# Mutating a minibinder against a PqqD family chaperone

The target is the HPr-rel-A system PqqD family peptide chaperone from Azohydromonas.

Target sequence: MHTRYAVPAGTLHWRRWDEEMAVYDTASGNTHLLSPAAAEVLLALLDSPEPQDAAALARQLLPGEDGAPPLDDDVRALRAVLQGLAKLDLVNEVPPSAP

Starting binder sequence: MYKFKKIQFEASSEKSAERKIEKLKEKGAKKAKNKEGREDYRLEYEGKIIGPIIVAIKKKEDNGKWSLLIEPENLEIDLDKLFDLVRELLNLFD

Structure prediction before any mutation:
């Protein structure tokens, strides 16, 4: 079971310039400057109707050729990005649920 | 109408953080009261922001990281102006 991540609705406001992204969190009052990689991950979560884990996000953002799985190194890098966003309190960790 | 608490910019070194502070001085930031381990500066943004912006400060070296924190004192502005300020700082620190 893998940790999933979600952004609570209505908590974040953001602007993007080129590949730079600033995110304002209404709950904390803090503003964060995100790397291009973190910005893409956060935007994917903002657009997602359901919590996503690192593997699912990697399949969406970093797909291999013709249905090949993403590289293990890419999944690992993306998981590190997700963990960083969680440390900033920009995303919530959602416990895995058993189907 | 939003309370603006802080923006954090990471710096790779003390010199990088000092260079960002020098760019803020070029924009009119002036030294204010110091706190231990902090160098505080005041910068007026657009003349209408309630409270000066206090620009501080590298983290202590015990964790090996340096950062520049922008912690406005009592700043409430709308989101468009907040993001305009952030964009100006990003361009300044380029």
């Amino acid at each position: 079971m893998h940790t999933r991540y979600a952004v609570p609705a209505g908590t974040l406001h953001w602007r993007r310039w080129d590949e730079e992204m600033a995110v304002y969190d209404t709950a904390s009052g803090n503003t964060h400057l995100l790397s291009p990689a973190a910005a893409e991950v956060l935007l994917a979560l903002l657009d997602s109707p359901e919590p996503q884990d690192a593997a699912a996000l990697a399949r969406q953002l970093l797909p291999g050729e013709d249905g090949a799985p993403p590289l293990d190194d890419d999944v690992r890098a993306l998981r590190a990005v997700l963990q960083g966003l969680a440390k900033l309190d920009l995303v919530n960790e959602v416990p895995p649920s058993a189907p | 109408m939003y309370k603006f608490k802080k923006i954090q910019f990471e710096a790779s070194s003390e010199k990088s953080a000092e260079r960002k502070i020098e760019k803020l001085k070029e924009k009119g930031a002036k030294k204010a009261k110091n706190k231990e381990g902090r160098e505080d500066y005041r910068l007026e943004y657009e003349g209408k922001i309630i409270g000066p912006i206090i620009v501080a400060i590298k983290k202590k070296e015990d964790n090996g990281k340096w950062s520049l924190l922008i912690e406005p004192e009592n700043l409430e502005i709308d989101l468009d102006k907040l993001f305009d300020l952030v964009r100006e700082l990003l361009n300044l620190f380029d």

All structures and outcomes here come from computation, and none has been measured by experiment.

## L to M at position 79

Should I prioritize L to M at position 79 when choosing which binders to make?

Result: Yes, predicted binding rises, and this candidate becomes the parent sequence. On the binder's second helix, methionine rests against target H13 and Y24, just as leucine does. Its flexible side chain may fit them more comfortably.

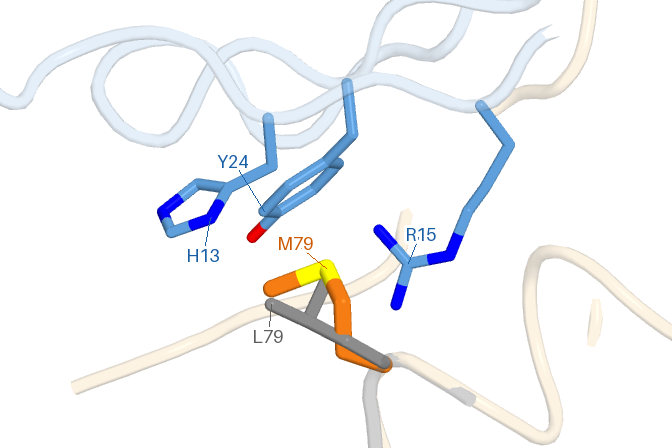
L to M at position 79, with the old side chain gray, the new one orange, and target H13, R15 and Y24 blue. Here and below, any dashes link polar atoms that lie close in one sampled model; the text goes by what most predictions agree on, which may be fewer bonds.

## L to K at position 90

Would the K90 variant bind more weakly than the parent sequence, or more strongly?

Result: Probably neither; the predictions are roughly equal, so L90 stays. This helix position keeps its contact with target L33 and trades target W17 for a salt bridge to target E20, changes that may offset each other. Binder F83 also loses target W17 and gains Y24.

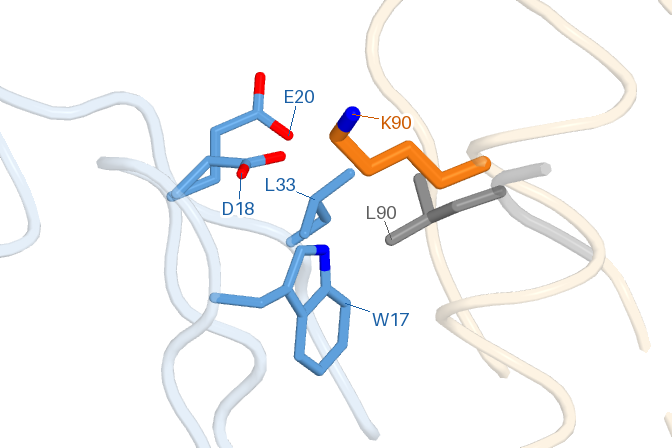
L to K at position 90, beside target W17, E20 and L33.

## K to F at position 3, K to H at 5, F to I at 83, L to W at 90

Do these mutations weaken or strengthen association with the target?

Result: They greatly weaken it in the prediction and are dropped. The binder can no longer be placed reliably. In the parent sequence, loop residues K3 and K5 hydrogen-bond through their backbones to target Y24 and G29, while F83 and L90 supply hydrophobic packing. No single mutation can be blamed.

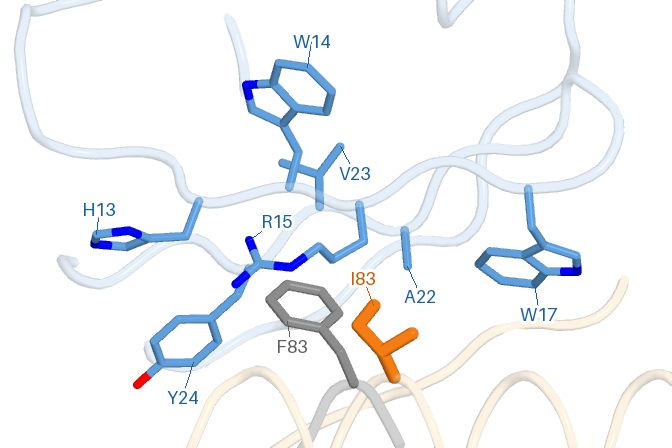
F to I at position 83, beside target H13, W14, R15, W17 and A22.

## K to Y at position 3, K to R at 6, M to Y at 79, V to K at 86

What is the net effect of these mutations on binding?

Result: A large predicted loss, so the parent sequence stands. The model finds no dependable arrangement for the complex. Binder K86 puts a charge where valine meets target W17, and binder Y79 adds bulk near target H13 and Y24. Either could hurt, as could the other two mutations.

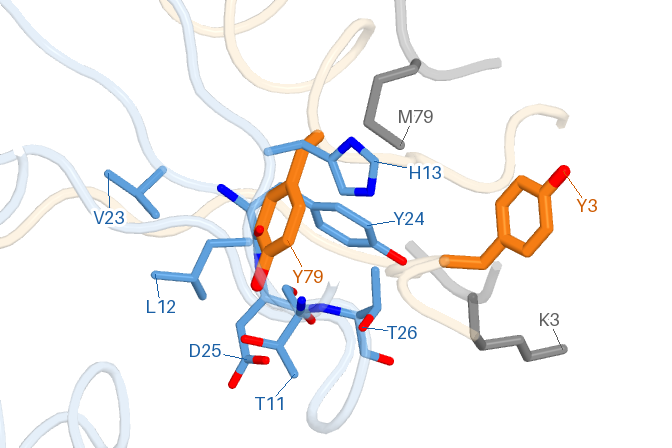
M to Y at position 79 and K to Y at 3, overlaid on the parent's pose near target H13, Y24 and T26.

## Q to R at position 8

Does the R8 variant deserve priority?

Result: Not particularly; computed binding is about unchanged, and Q8 stays. This residue on the binder's first strand makes a backbone hydrogen bond with target T31, which either side chain permits.

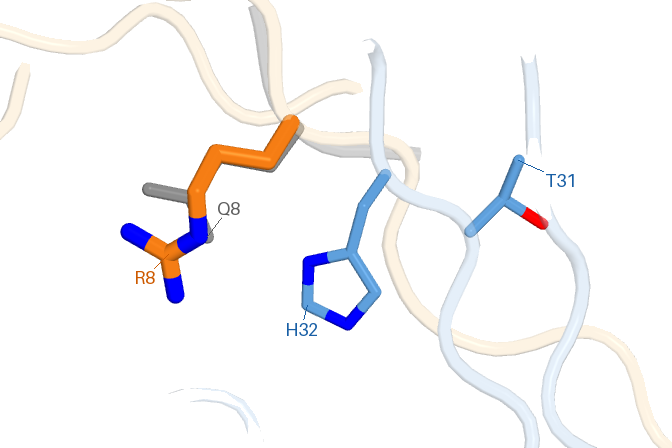
Q to R at position 8, beside target T31 and H32.

## F to I at position 4, K to N at 5, L to E at 82, F to G at 83

Would this candidate bind more weakly or more strongly?

Result: Much more weakly, the model predicts, and it is set aside. Its position on the target is uncertain. In the parent sequence, F4 and L82 lean on target Y24, and F83 spreads across the target's strands. Glycine removes that ring and glutamate charges a hydrophobic contact, both plausible but unseparated causes.

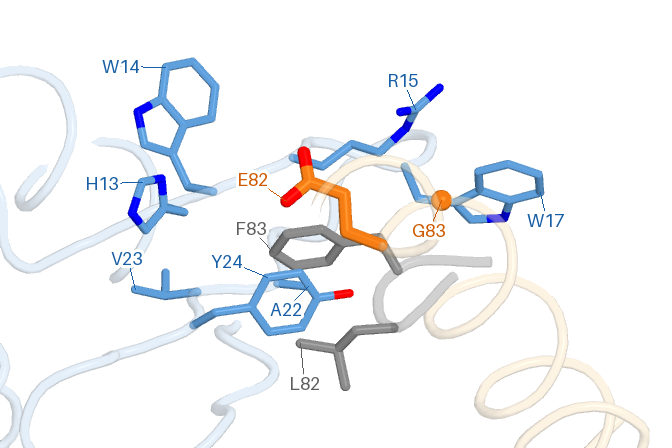
F to G at position 83 and L to E at 82, beside target H13, W17, A22 and Y24.

## Q to M at position 8

Does the M8 variant weaken or strengthen the association?

Result: It does neither in the prediction, so Q8 remains. Methionine preserves the backbone bond to target T31 and also touches target N30 and H32, without evident benefit.

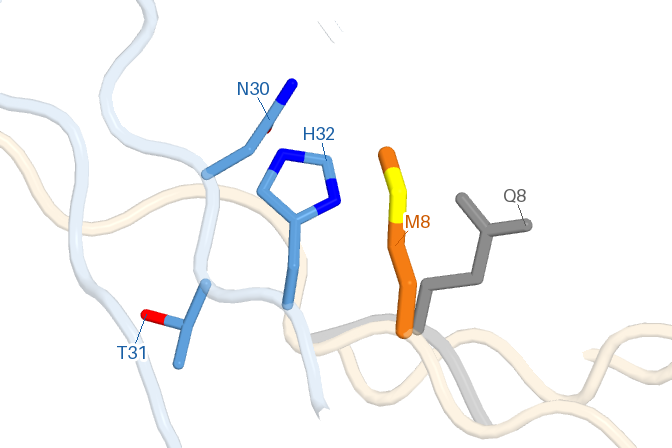
Q to M at position 8, beside target N30, T31 and H32.

## F to I at position 83

What is the net effect of this mutation alone?

Result: A large loss in predicted binding, so F83 is retained. Phenylalanine lies against target H13, W14, R15, W17 and A22; with isoleucine, no trustworthy binding geometry emerges. A smaller, branched side chain probably cannot cover the same surface. This could be enough to explain the earlier candidate containing I83.

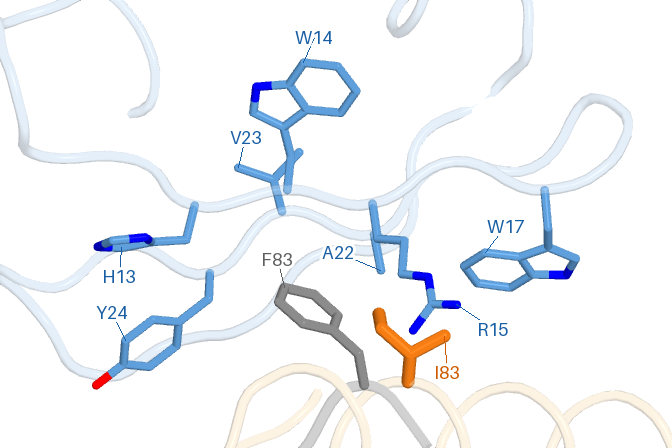
F to I at position 83, beside target H13, W14, R15, W17 and A22.

## I to V at position 7

Should I prioritize the V7 variant?

Result: Yes, modelled binding rises, and V7 joins M79 in the parent sequence. Isoleucine on this binder strand touches target T31, while valine touches both T31 and L33. Being one carbon smaller may let the strand settle better. Elsewhere, binder F83 gains contact with target Y24, binder F4 loses it, and binder Q8 loses its backbone bond to target T31.

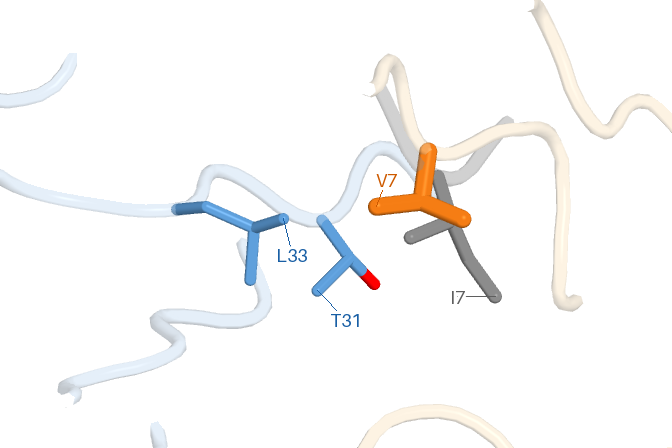
I to V at position 7, beside target T31 and L33.

## K to E at position 6

Would the E6 variant bind more weakly or more strongly?

Result: Weaker binding is predicted, so K6 stays. Both residues rest on target N30 and pair their backbone with target T31. The three contact shifts elsewhere that accompanied V7 are reversed. The position may prefer lysine's length or charge, though its own contacts do not show why.

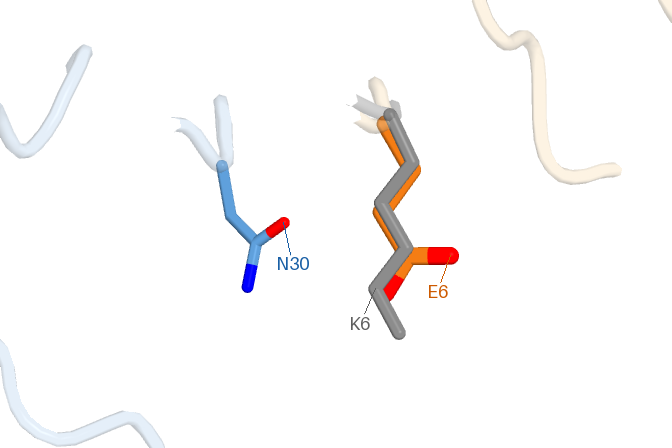
K to E at position 6, beside target N30.

## Y to L at position 2, Q to H at 8, F to M at 83, R to W at 87

Does this combination weaken or strengthen the association?

Result: It sharply weakens the computed association and is discarded. No reliable placement is found. In the parent sequence, Y2 contacts target Y24 and T26, and R87 lies against target W17. Losing the binder's F83 ring is a likely contributor, although methionine there is not tested alone.

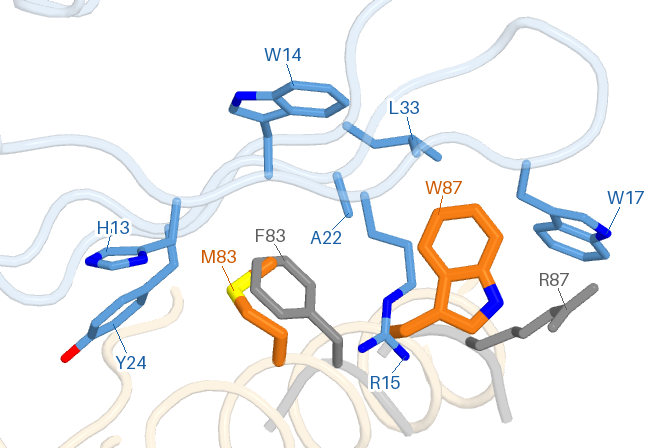
F to M at position 83 and R to W at 87, beside target R15, W17, A22 and Y24.

## Q to H at position 8

What is the net effect of this mutation by itself?

Result: A large predicted loss in binding, so Q8 is kept. Glutamine only grazes target T31 and L33, whereas histidine makes a backbone bond to T31 and meets target H32. Binder F4 regains target Y24, but binder K5, K6 and F83 lose packing against target G29, N30 and Y24, respectively. Histidine may shift the strand at their expense.

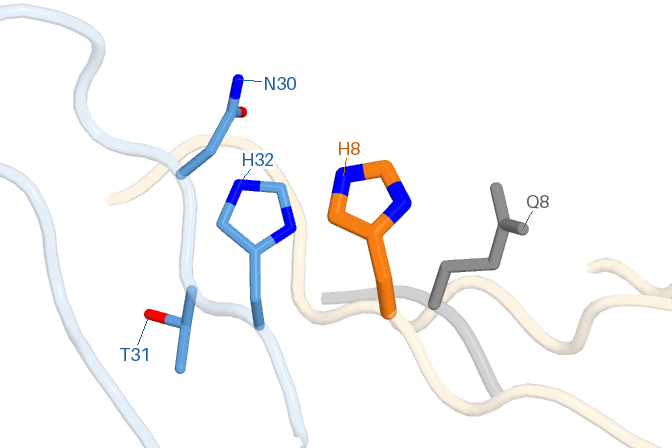
Q to H at position 8, beside target N30, T31 and H32.

## Y to I at position 2, K to Y at 6, L to V at 82, R to A at 87

Should this candidate be a priority to make?

Result: No, predicted binding falls steeply, and the parent sequence stands. Binder I2 loses target T26, binder A87 scarcely reaches target W17, and the salt bridge from binder D80 to target R15 disappears. Binder V82 still touches target Y24. New hydrogen bonds, from binder Y6 to target N30 and binder Q8 to target T31 and L33, apparently cannot compensate.

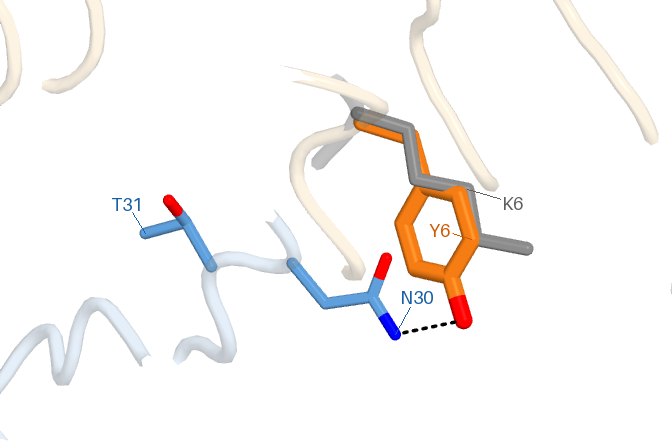
K to Y at position 6, beside target N30 and T31.

## K to R at position 5

Would the R5 variant bind more weakly or more strongly?

Result: Probably neither; expected binding is similar, and K5 stays. Both long, positive residues in this binder loop nestle against target G29 and hydrogen-bond to it backbone to backbone.

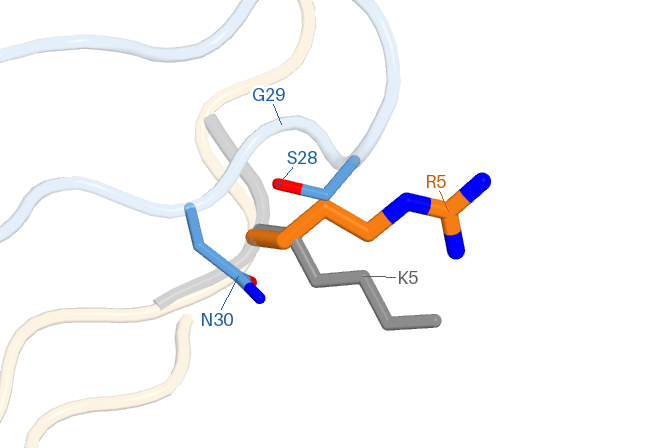
K to R at position 5, beside target S28, G29 and N30.

## K to Y at position 6

Does this mutation alone weaken or strengthen the association?

Result: It weakens the modelled association, so K6 remains. Tyrosine keeps the backbone bond to target T31 but loses target N30. Binder K5 and F83 also lose packing on target G29 and Y24, although binder Q8 regains its backbone bond. As with glutamate, lysine seems to seat the strand better.

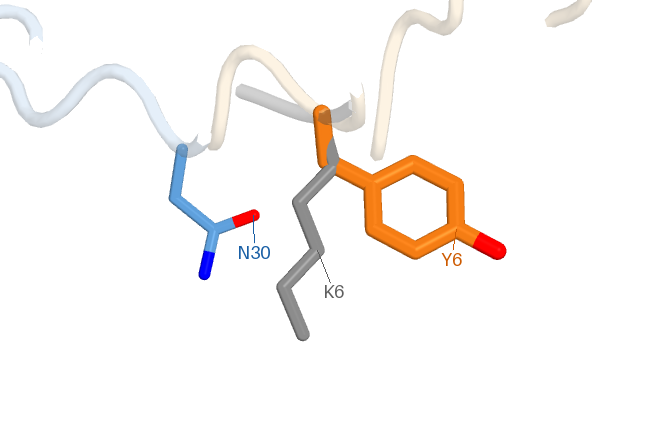
K to Y at position 6, beside target N30.

## K to L at position 5

What is the net effect of switching to the L5 variant?

Result: A large loss in computed binding, so K5 is retained. The contacts with target G29 are unchanged and do not explain it. Since arginine is tolerated, a positive or polar side chain may matter here.

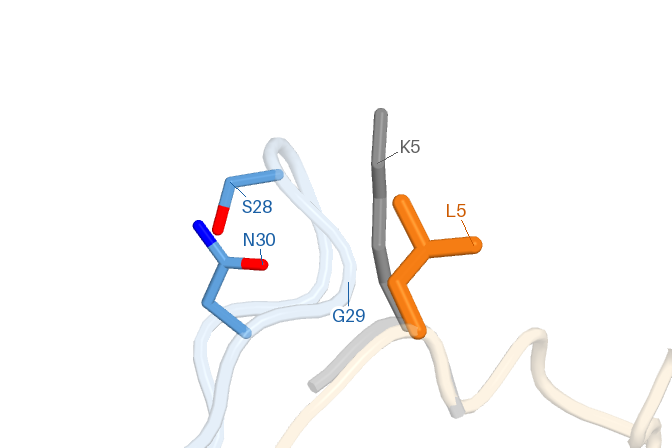
K to L at position 5, beside target S28, G29 and N30.

## K to R at position 3, Q to R at 8, M to L at 79, L to K at 90

Should I prioritize this combination?

Result: Yes, predicted binding rises, and all four mutations enter the parent sequence. Binder K90 keeps target W17 and turns a packing contact with target E20 into a salt bridge. Binder R3 preserves the backbone bond to target Y24, binder R8 brushes target T31, L33 and L88, and binder L79 still meets target H13 and Y24. The charge pair may help, but none can take sole credit: on earlier parents, K90 and R8 are each neutral and L79 trails M79.

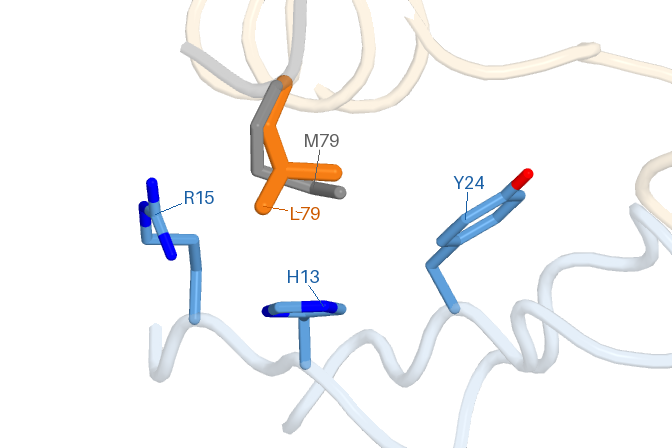
M to L at position 79, beside target H13, R15 and Y24.

## V to I at position 7

Would restoring I7 make binding weaker or stronger?

Result: Much weaker, according to the prediction, so V7 stays. Both residues touch target T31, but binder F83 loses target W17 and binder V86 loses target T31, while binder Y2, F4 and R8 gain contacts. The extra carbon may disturb how the helix sits, consistent with the earlier preference for valine.

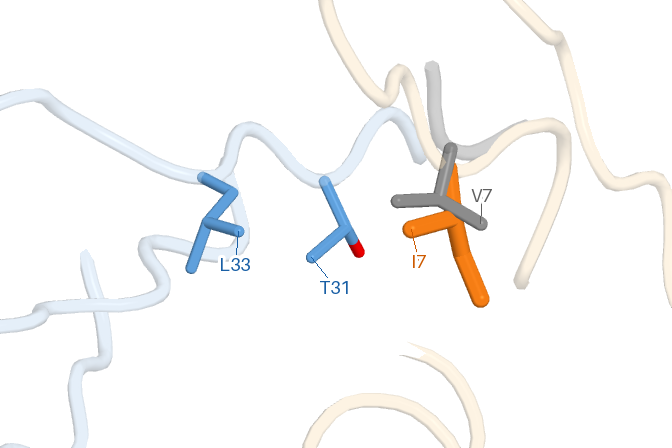
V to I at position 7, beside target T31 and L33.

## Y to F at position 2, K to R at 5, K to F at 65, R to E at 87

Do these mutations weaken or strengthen the association?

Result: They greatly weaken the predicted association and are dropped. Binder F2 loses tyrosine's hold on target Y24 and T26, and binder R5 only skims target G29. Position 65, on the binder's fourth strand, has no lasting target contact either way. Binder E87 adds a hydrogen bond to target W17 and binder D84 pairs with target R15, but binder F83 and V86 lose target W17 and T31, respectively. The individual effects cannot be separated.

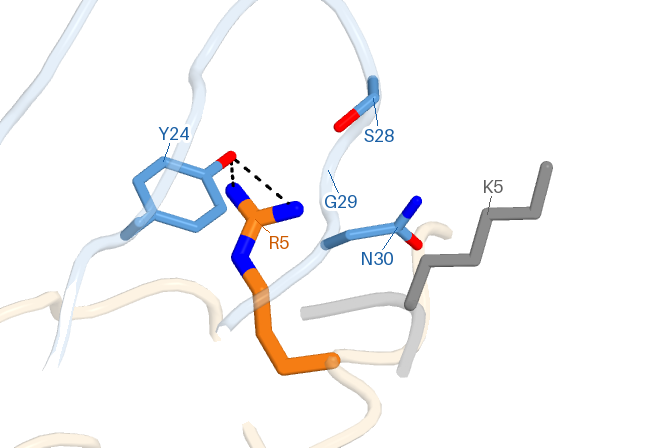
K to R at position 5, with target Y24, S28, G29 and N30.

## The resulting design

The best candidate carries K to R at position 3, I to V at 7, Q to R at 8 and L to K at 90, with position 79 back at leucine. It is predicted to bind far better than the start, through a confidently modelled interface.

Final binder sequence: MYRFKKVRFEASSEKSAERKIEKLKEKGAKKAKNKEGREDYRLEYEGKIIGPIIVAIKKKEDNGKWSLLIEPENLEIDLDKLFDLVRELKNLFD

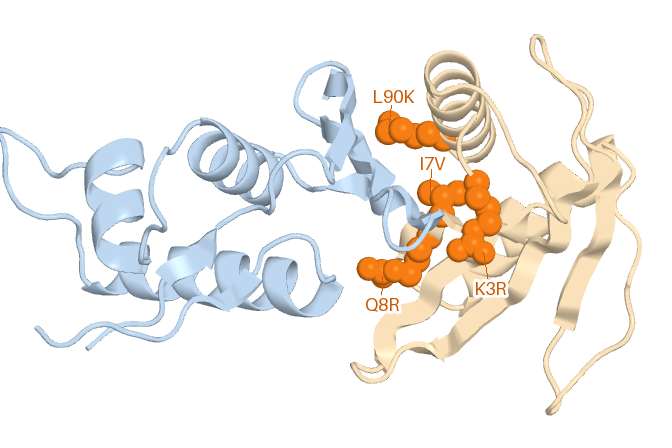
The final complex, with the target pale blue, the binder pale orange, and side chains that differ from the start as orange spheres.

## What does this target want from a binder?

The predictions favor a helix with a hydrophobic face against the target's strands, centered on aromatic F83. Around it, binder L79 or M79 and L82 cover target Y24, while binder V86 and R87 meet target W17. Binder D80 and K90 complement the charges of target R15 and E20, though K90 alone brings no clear gain.

They also favor a binder loop and strand that hydrogen-bond to the backbone of target G29 and T31. Here the binder does best with lysine or arginine at 5, lysine at 6 and compact valine at 7, while position 8 accepts glutamine, arginine or methionine. Binder Y2, against target Y24 and T26, seems worth keeping, although it is only ever changed alongside other residues.

The predictions argue against isoleucine at 83 or 7, leucine at 5, glutamate or tyrosine at 6, and histidine at 8, and against gaining hydrogen bonds at the cost of existing packing.